The target is enoyl-CoA hydratase.

Target sequence: MANQLFLAFYKGSGGSLWDKLIDLIIRKTTRGKYSHCELVIAKTEFITGTHYEYETTYHCYTSSPRDGGVRCKVIDSRTGDWDLLPINSSLEQQILTYYAQTKGARYDYCGALGVILGIKQKRSKYFCSEWCFNAITGRTDGWRFSPNQLAVIFKGIYHDKFTGACYV

Starting binder: NEEDEEDFLDMVSVMLGPPEKSEEIIEAAKKEPGFTDKELEEVREKAPEYAERYEEYKKKHGLDN

In silico complex, binder last:
């Protein structure tokens, strides 16, 4: 049974003053509504011994500024702060392999500078969209792209294959 | 981590250091419901520090000529 996969785009505002400012700066300088992105693996499992028959958990993978780097967390990304783009479920093992190779790498705060100003990025750190792009494509040039650019790029690729999410 | 903190300050300094940039961001933040006047005043009060650090950043990276 294949898990359902998404690329999730954050459009909310919250946390500390600096969390909110960084999100605003990214939205303004990349001219779009998204400031962050994550790859999501939605796992549906049978729960025995309860009144619940099935439960879906959302396992979210990214390089997170709030968590200091590349990590996995269970987050309910279905909230109004996220837009979810379905992606090909065959990518699961590729994403997990990339995660195993990069797990624990630090967040690249200079990543926004690389996208906006062309400033050279540090090789061992990751911006959120950089990590997600590389995980999906197997390439190493994701440092060029913001979350807003990923939304444009991958909506064009995966929209026709997974149309339901895009009409909501 | 000291390296992560330096990278964070570099990013903030480049984005908020130019005086016109910090005022643009403050004005944009006023239009969002999640920012208080006290928070925005804190940003304005720290702007000179970020401007000073931005000048140092430009010298360090050869952007200042």
């Amino acid at each position: 049974m294949a898990n359902q996969l998404f690329l999730a785009f954050y459009k909310g505002s919250g946390g500390s003053l600096w969390d909110k400012l960084i999100d605003l700066i990214i939205r303004k300088t990349t001219r779009g509504k998204y400031s962050h992105c994550e790859l999501v693996i939605a796992k549906t499992e049978f729960i025995t011994g309860t009144h619940y028959e099935y439960e879906t958990t959302y396992h979210c993978y990214t390089s997170s500024p709030r968590d200091g780097g590349v990590r996995c967390k269970v987050i309910d990304s279905r909230t109004g702060d996220w837009d979810l783009l379905p992606i090909n479920s065959s990518l699961e093992q590729q994403i997990l392999t990339y995660y195993a190779q990069t797990k624990g790498a630090r967040y690249d705060y200079c990543g926004a500078l690389g996208v906006i100003l062309g400033i050279k990025q540090k090789r061992s750190k990751y911006f959120c969209s950089e990590w997600c792009f590389n995980a999906i494509t197997g390439r190493t040039d994701g440092w060029r792209f913001s979350p807003n650019q990923l939304a444009v790029i991958f909506k064009g690729i995966y929209h026709d294959k997974f149309t339901g999410a895009c009409y909501v | 981590n000291e390296e992560d903190e330096e990278d964070f300050l570099d990013m903030v300094s480049v984005m908020l250091g130019p005086p016109e940039k910090s005022e643009e961001i403050i004005e944009a933040a006023k239009k969002e419901p999640g920012f208080t006047d006290k928070e925005l005043e804190e940003v304005r009060e720290k702007a000179p520090e970020y401007a000073e650090r931005y000048e140092e950043y430009k010298k360090k990276h050869g952007l200042d000529n």

Every structure and binding outcome here was predicted by computation, and none was measured.

Round 1 tried A29K/E32D/E39D, and the calculation strongly disfavored it. The variant could not be placed on the target with confidence. In the starting binder, E32 and E39 had formed salt bridges with the target's R27 and K20, while A29 only grazed its L24. Aspartate keeps the charge but shortens the reach, which may have strained those bridges.

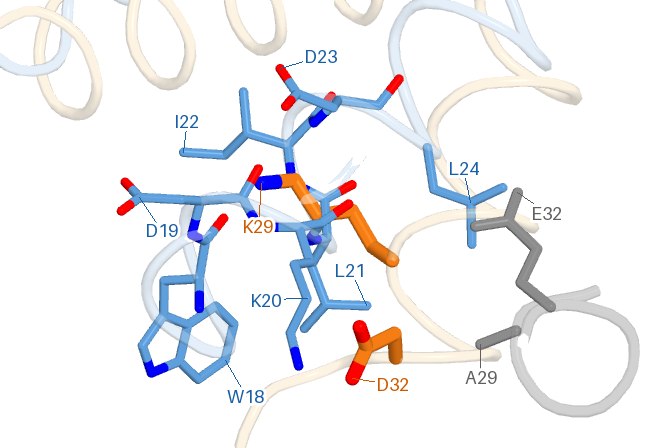
E32D and A29K laid onto the earlier pose near target residues W18 to L24, with old side chains gray, new ones orange and the target blue. These views use one predicted model apiece and draw its polar contacts as dashes; the text goes by what most predictions agree on, which may be fewer bonds.

Round 2, F8M/V12F/S22L, was favored and became the running best. On the binder's first helix, V12 had hardly reached the target's W18, whereas F12 lay against W18, L21, I22 and I25. M8 kept the target's I22 and Y109 but gave up W18, and position 22 stayed clear of the interface. Covering that hydrophobic patch with a ring plausibly helped, though the changes were not tested separately.

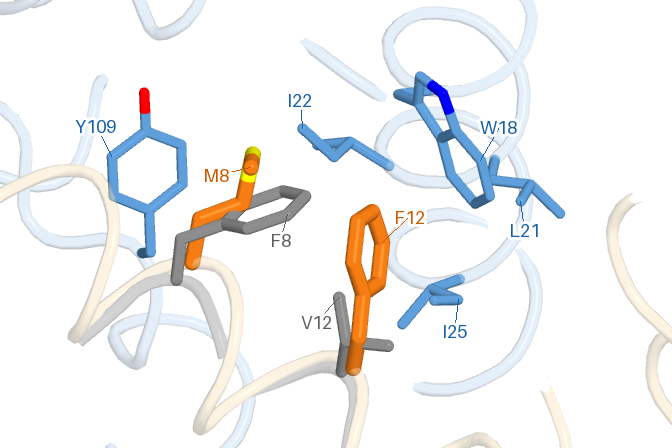
F8M and V12F with the target's W18, L21, I22, I25 and Y109.

M8Q/F35Q/V43A came next and was heavily disfavored, leaving no reliable pose. The binder's loop residue F35 had rested on the target's L17, K20, L21 and L24, with V43 also on L17 and M8 on I22 and Y109. Each change made a greasy side chain polar or smaller, which probably left too little to cover this surface.

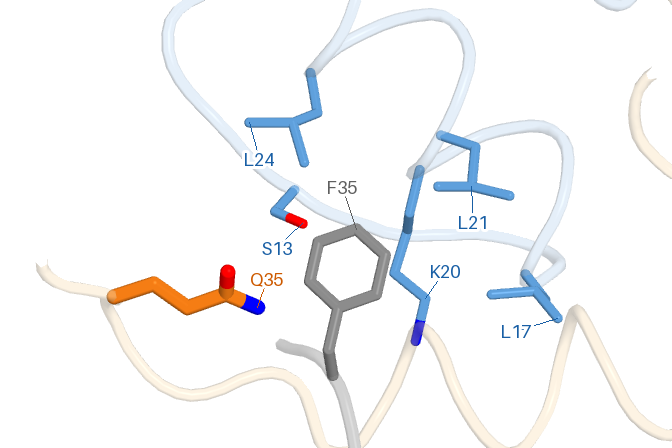
F35Q laid onto the earlier pose, beside the target's L17, K20, L21 and L24.

The calculation also disfavored round 4, D4R/A29T/E39Y. The binder's R4 traded a salt bridge with the target's R106 for hydrogen bonds to Y109 and the backbone of P65. Y39 touched the target's L17 and L21 but could not pair with K20, and T29 settled against L24. The pose shifted, and the new contacts apparently did not make up for the lost charge pairs.

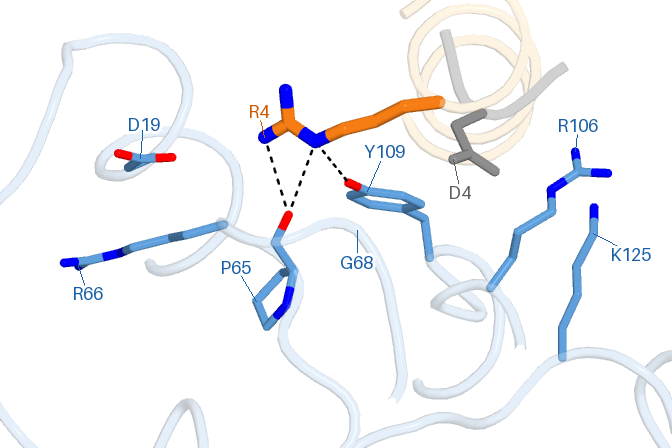
D4R with the target's P65, R106, Y109 and K125.

In round 5, M11Q/E32R/E42D was disfavored by a wide margin. On the binder, Q11 hydrogen-bonded to the target's Y109 but left I22, and the shorter D42 lost L17 and W18. Position 32, previously paired with the target's R27, now put a positive charge beside it. Repulsion and thinner hydrophobic cover may both have contributed, and the binder moved.

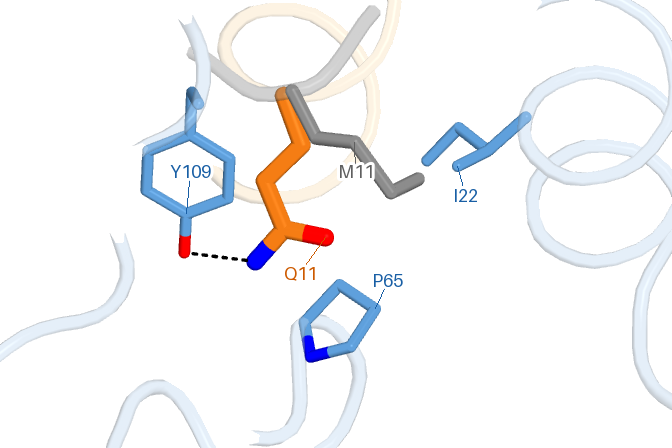
M11Q with the target's I22, P65 and Y109, the old binder laid onto the new pose.

Round 6 brought M11Y/F12M/F35Q, which the calculation strongly disfavored. In a shifted pose, the binder's Y11 gained the target's I25, A112 and L113 but left Y109. M12 held only W18 and L21 of the patch F12 had covered, and Q35 merely brushed L17 and K20. Losing both phenylalanines likely cost more than the tyrosine supplied.

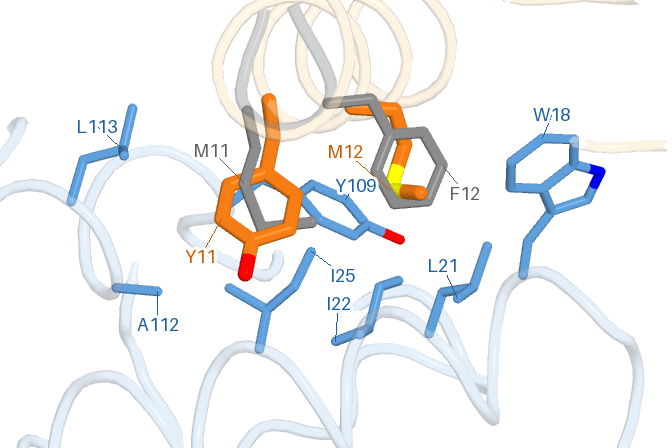
M11Y and F12M with the target's W18, L21, I22, I25, Y109 and L113.

D4S/M8V/V43W, in round 7, was sharply disfavored. The binder's S4 had no charge to offer the target's R106, and the smaller V8 kept Y109 but lost I22. On the third helix, W43 met the target's L21 instead of L17, while the bridge from the binder's E39 to K20 disappeared. Tryptophan may have been too bulky there.

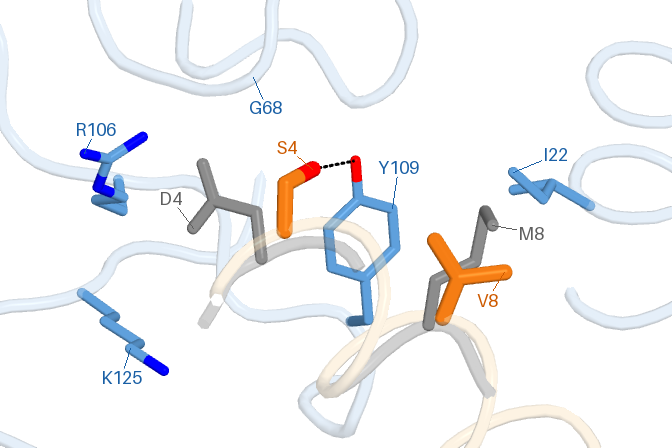
D4S and M8V with the target's I22, R106, Y109 and K125.

Round 8 tested D7W/F12L/E32W. It was strongly disfavored, and no dependable complex emerged. The binder's D7 had paired with the target's K122 and K125, and E32 with R27, salt bridges that tryptophan cannot make. Leucine also offered less surface than F12 for the patch around the target's W18, so several losses could have added up.

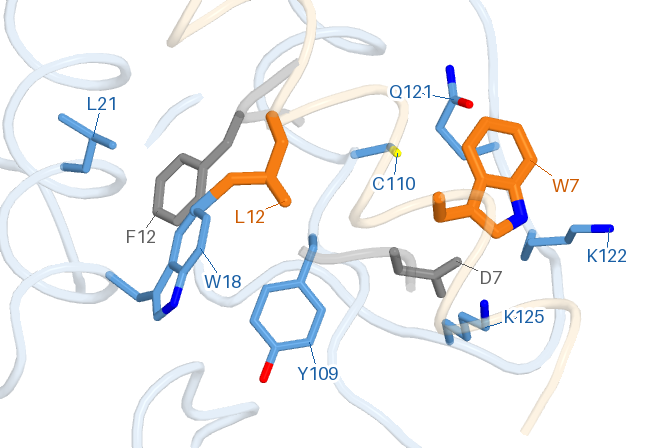
D7W and F12L with the target's W18, L21, Y109, K122 and K125.

The calculation disfavored F12V/K21L/E41K in round 9. Binder positions 21 and 41 made no lasting contact before or after. Back at valine, position 12 touched only the target's W18, and the binder's E42 and K46 slipped off that tryptophan. This pointed to the value of a larger side chain at 12, although the other changes could have acted indirectly.

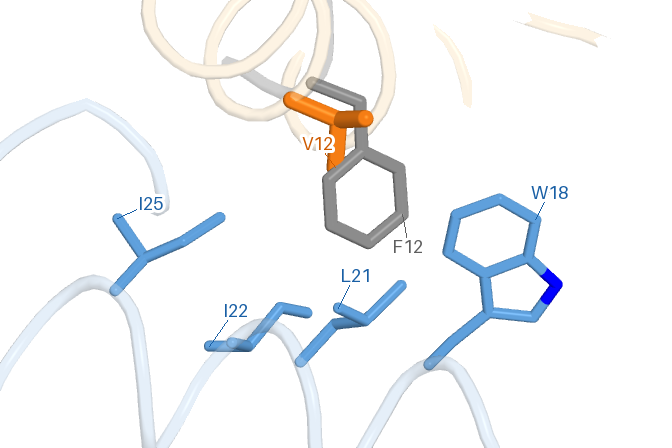
F12V with the target's W18, L21, I22 and I25.

Round 10, E3F/E39K/Y50H, was heavily disfavored, and its placement was uncertain. The binder's E3 and E39 had bridged to the target's K125 and K20, while Y50 had only skimmed W18. Both acids were now gone, and a lysine at 39 would be expected to repel its former partner.

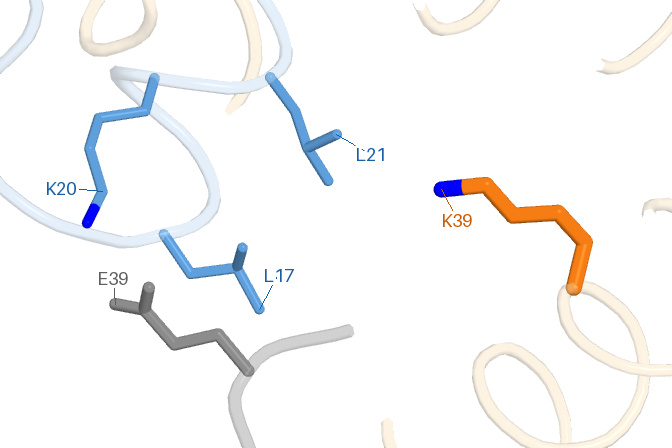
E39K laid onto the earlier pose, beside the target's L17, K20 and L21.

With M8L/F35Y/E39A, round 11 was likewise strongly disfavored and gave no trustworthy pose. Leucine kept binder position 8 hydrophobic, but tyrosine added a hydroxyl where F35 had nestled among the target's L17, L21 and L24. Alanine at 39 removed the partner of the target's K20. Which change mattered most could not be told.

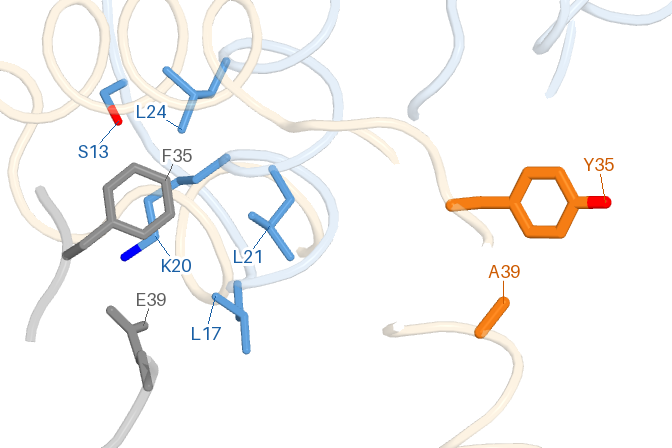
F35Y and E39A laid onto the earlier pose, beside the target's L17, K20, L21 and L24.

Round 12 combined D4E/E32Q/E39Y and was disfavored by a large margin. Though still acidic, the binder's E4 lay against the target's Y109 instead of pairing with R106. Q32 reduced the salt bridge with R27 to a hydrogen bond. Y39 again met L17 and L21, and the target's K20 lost both its bridge and its bond to the backbone of the binder's G34. Side-chain length seemed to matter alongside charge.

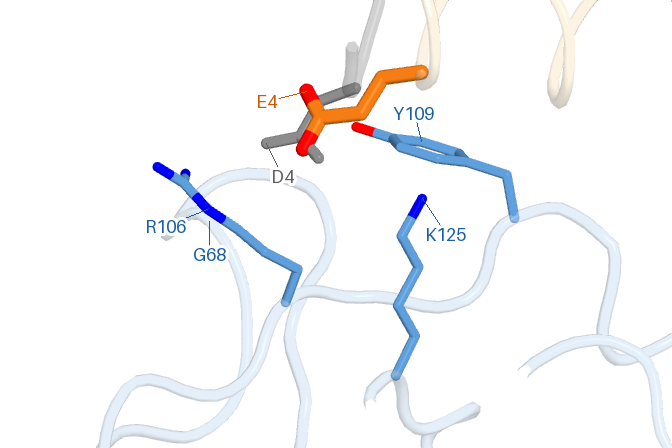
D4E with the target's R106, Y109 and K125.

The calculation strongly disfavored round 13, M8Y/M15D/E39F, and could not settle on a binding arrangement. The binder's M15 had lain against the target's I25, T29 and L113, a largely nonpolar site where aspartate would be costly to bury. F39 could not bridge to the target's K20, and Y8 put a ring back where methionine had sat.

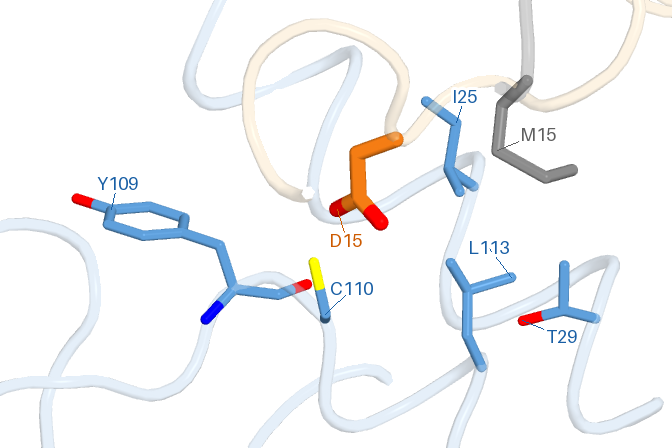
M15D laid onto the earlier pose, beside the target's I25, T29 and L113.

Round 14, M11F/F12I/Y50F, was neither favored nor disfavored, so the round 2 design remained the running best. The binder's F11 kept the target's I22 and Y109 and added I25, A112 and L113. I12 held only W18 and I22, but F50 closed onto W18 and the binder's L16 reached L21 and I25. Neighbors appeared to make up for the smaller residue at 12.

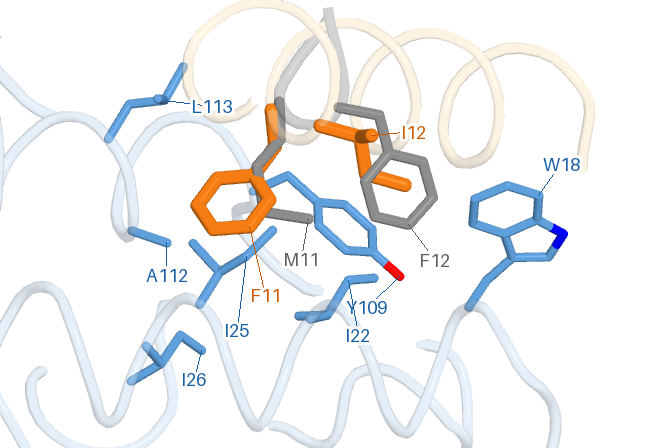
M11F and F12I with the target's W18, I22, I25, Y109, A112 and L113.

Round 15 tried M15A/G34S/V43I, which the calculation favored, making it the new running best. In the binder's loop, S34 kept glycine's backbone bond to the target's K20 and added a hydrogen bond to S13, as did E32. I43 extended from the target's L17 to L21, which the binder's F35 released. A15 retained only the target's I25, while M11 gained I26. The added hydrogen bonds and slightly larger residue at 43 may explain the gain, but no change was isolated.

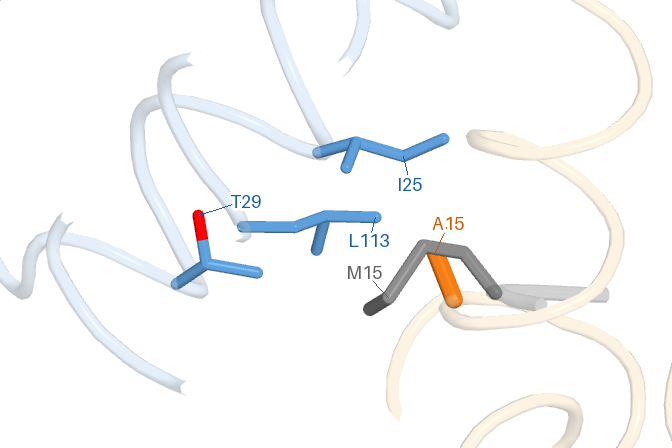
M15A with the target's I25, T29 and L113.

In round 16, D4N/V14E/E39A was strongly disfavored, with no credible pose. The binder lost the charge that paired D4 with the target's R106 and K125, and the one that paired E39 with K20. Glutamate also replaced V14 against the target's hydrophobic L113, probably a poor setting for an acid.

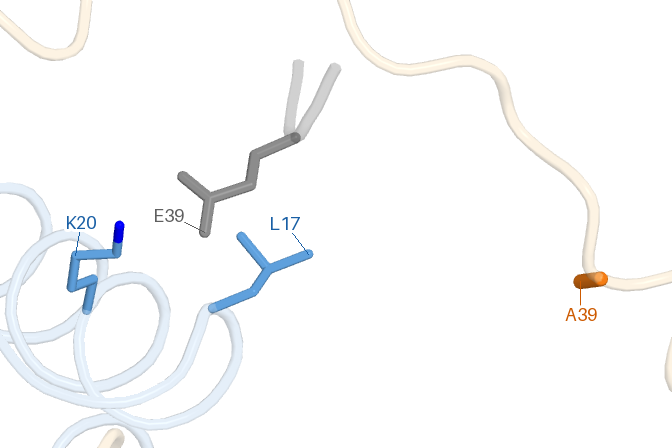
E39A laid onto the earlier pose, beside the target's L17 and K20.

The best design overall was that of round 15, carrying F8M/V12F/S22L and M15A/G34S/V43I. The calculation favored it far above the start and modelled its interface confidently.

Final binder: NEEDEEDMLDMFSVALGPPEKLEEIIEAAKKEPSFTDKELEEIREKAPEYAERYEEYKKKHGLDN

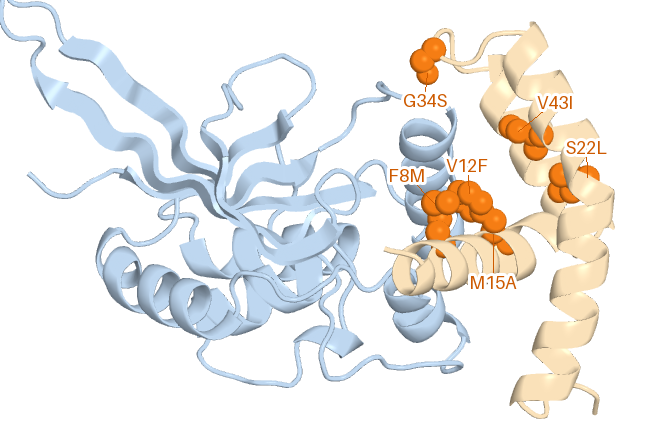
The whole final complex, target pale blue and binder pale orange, with side chains that differ from the start as orange spheres.

For this target, the predictions favored a hydrophobic center flanked by acids. On the binder's first helix, that meant M8 against the target's Y109, with M11 and F12 covering the area from W18 to I26. A smaller residue at 12 held level only alongside phenylalanines at 11 and 50. Binder positions 14 and 15 suited nonpolar side chains, with alanine sufficient at 15. F35 and I43 together covered the target's L17, L21 and L24, and S34 offered a hydrogen bond to S13.

Around that center, the predictions favored the binder's E3, D4 and D7 facing the target's R106, K122 and K125, with E32 at R27 and E39 at K20. Every variant that altered one of these acids was disfavored, even when the charge was kept, though always in company with other changes. The predictions argued against removing or reversing those charges, putting polar groups at binder positions 8, 11, 14, 15 or 35, and placing a residue as bulky as tryptophan at 43.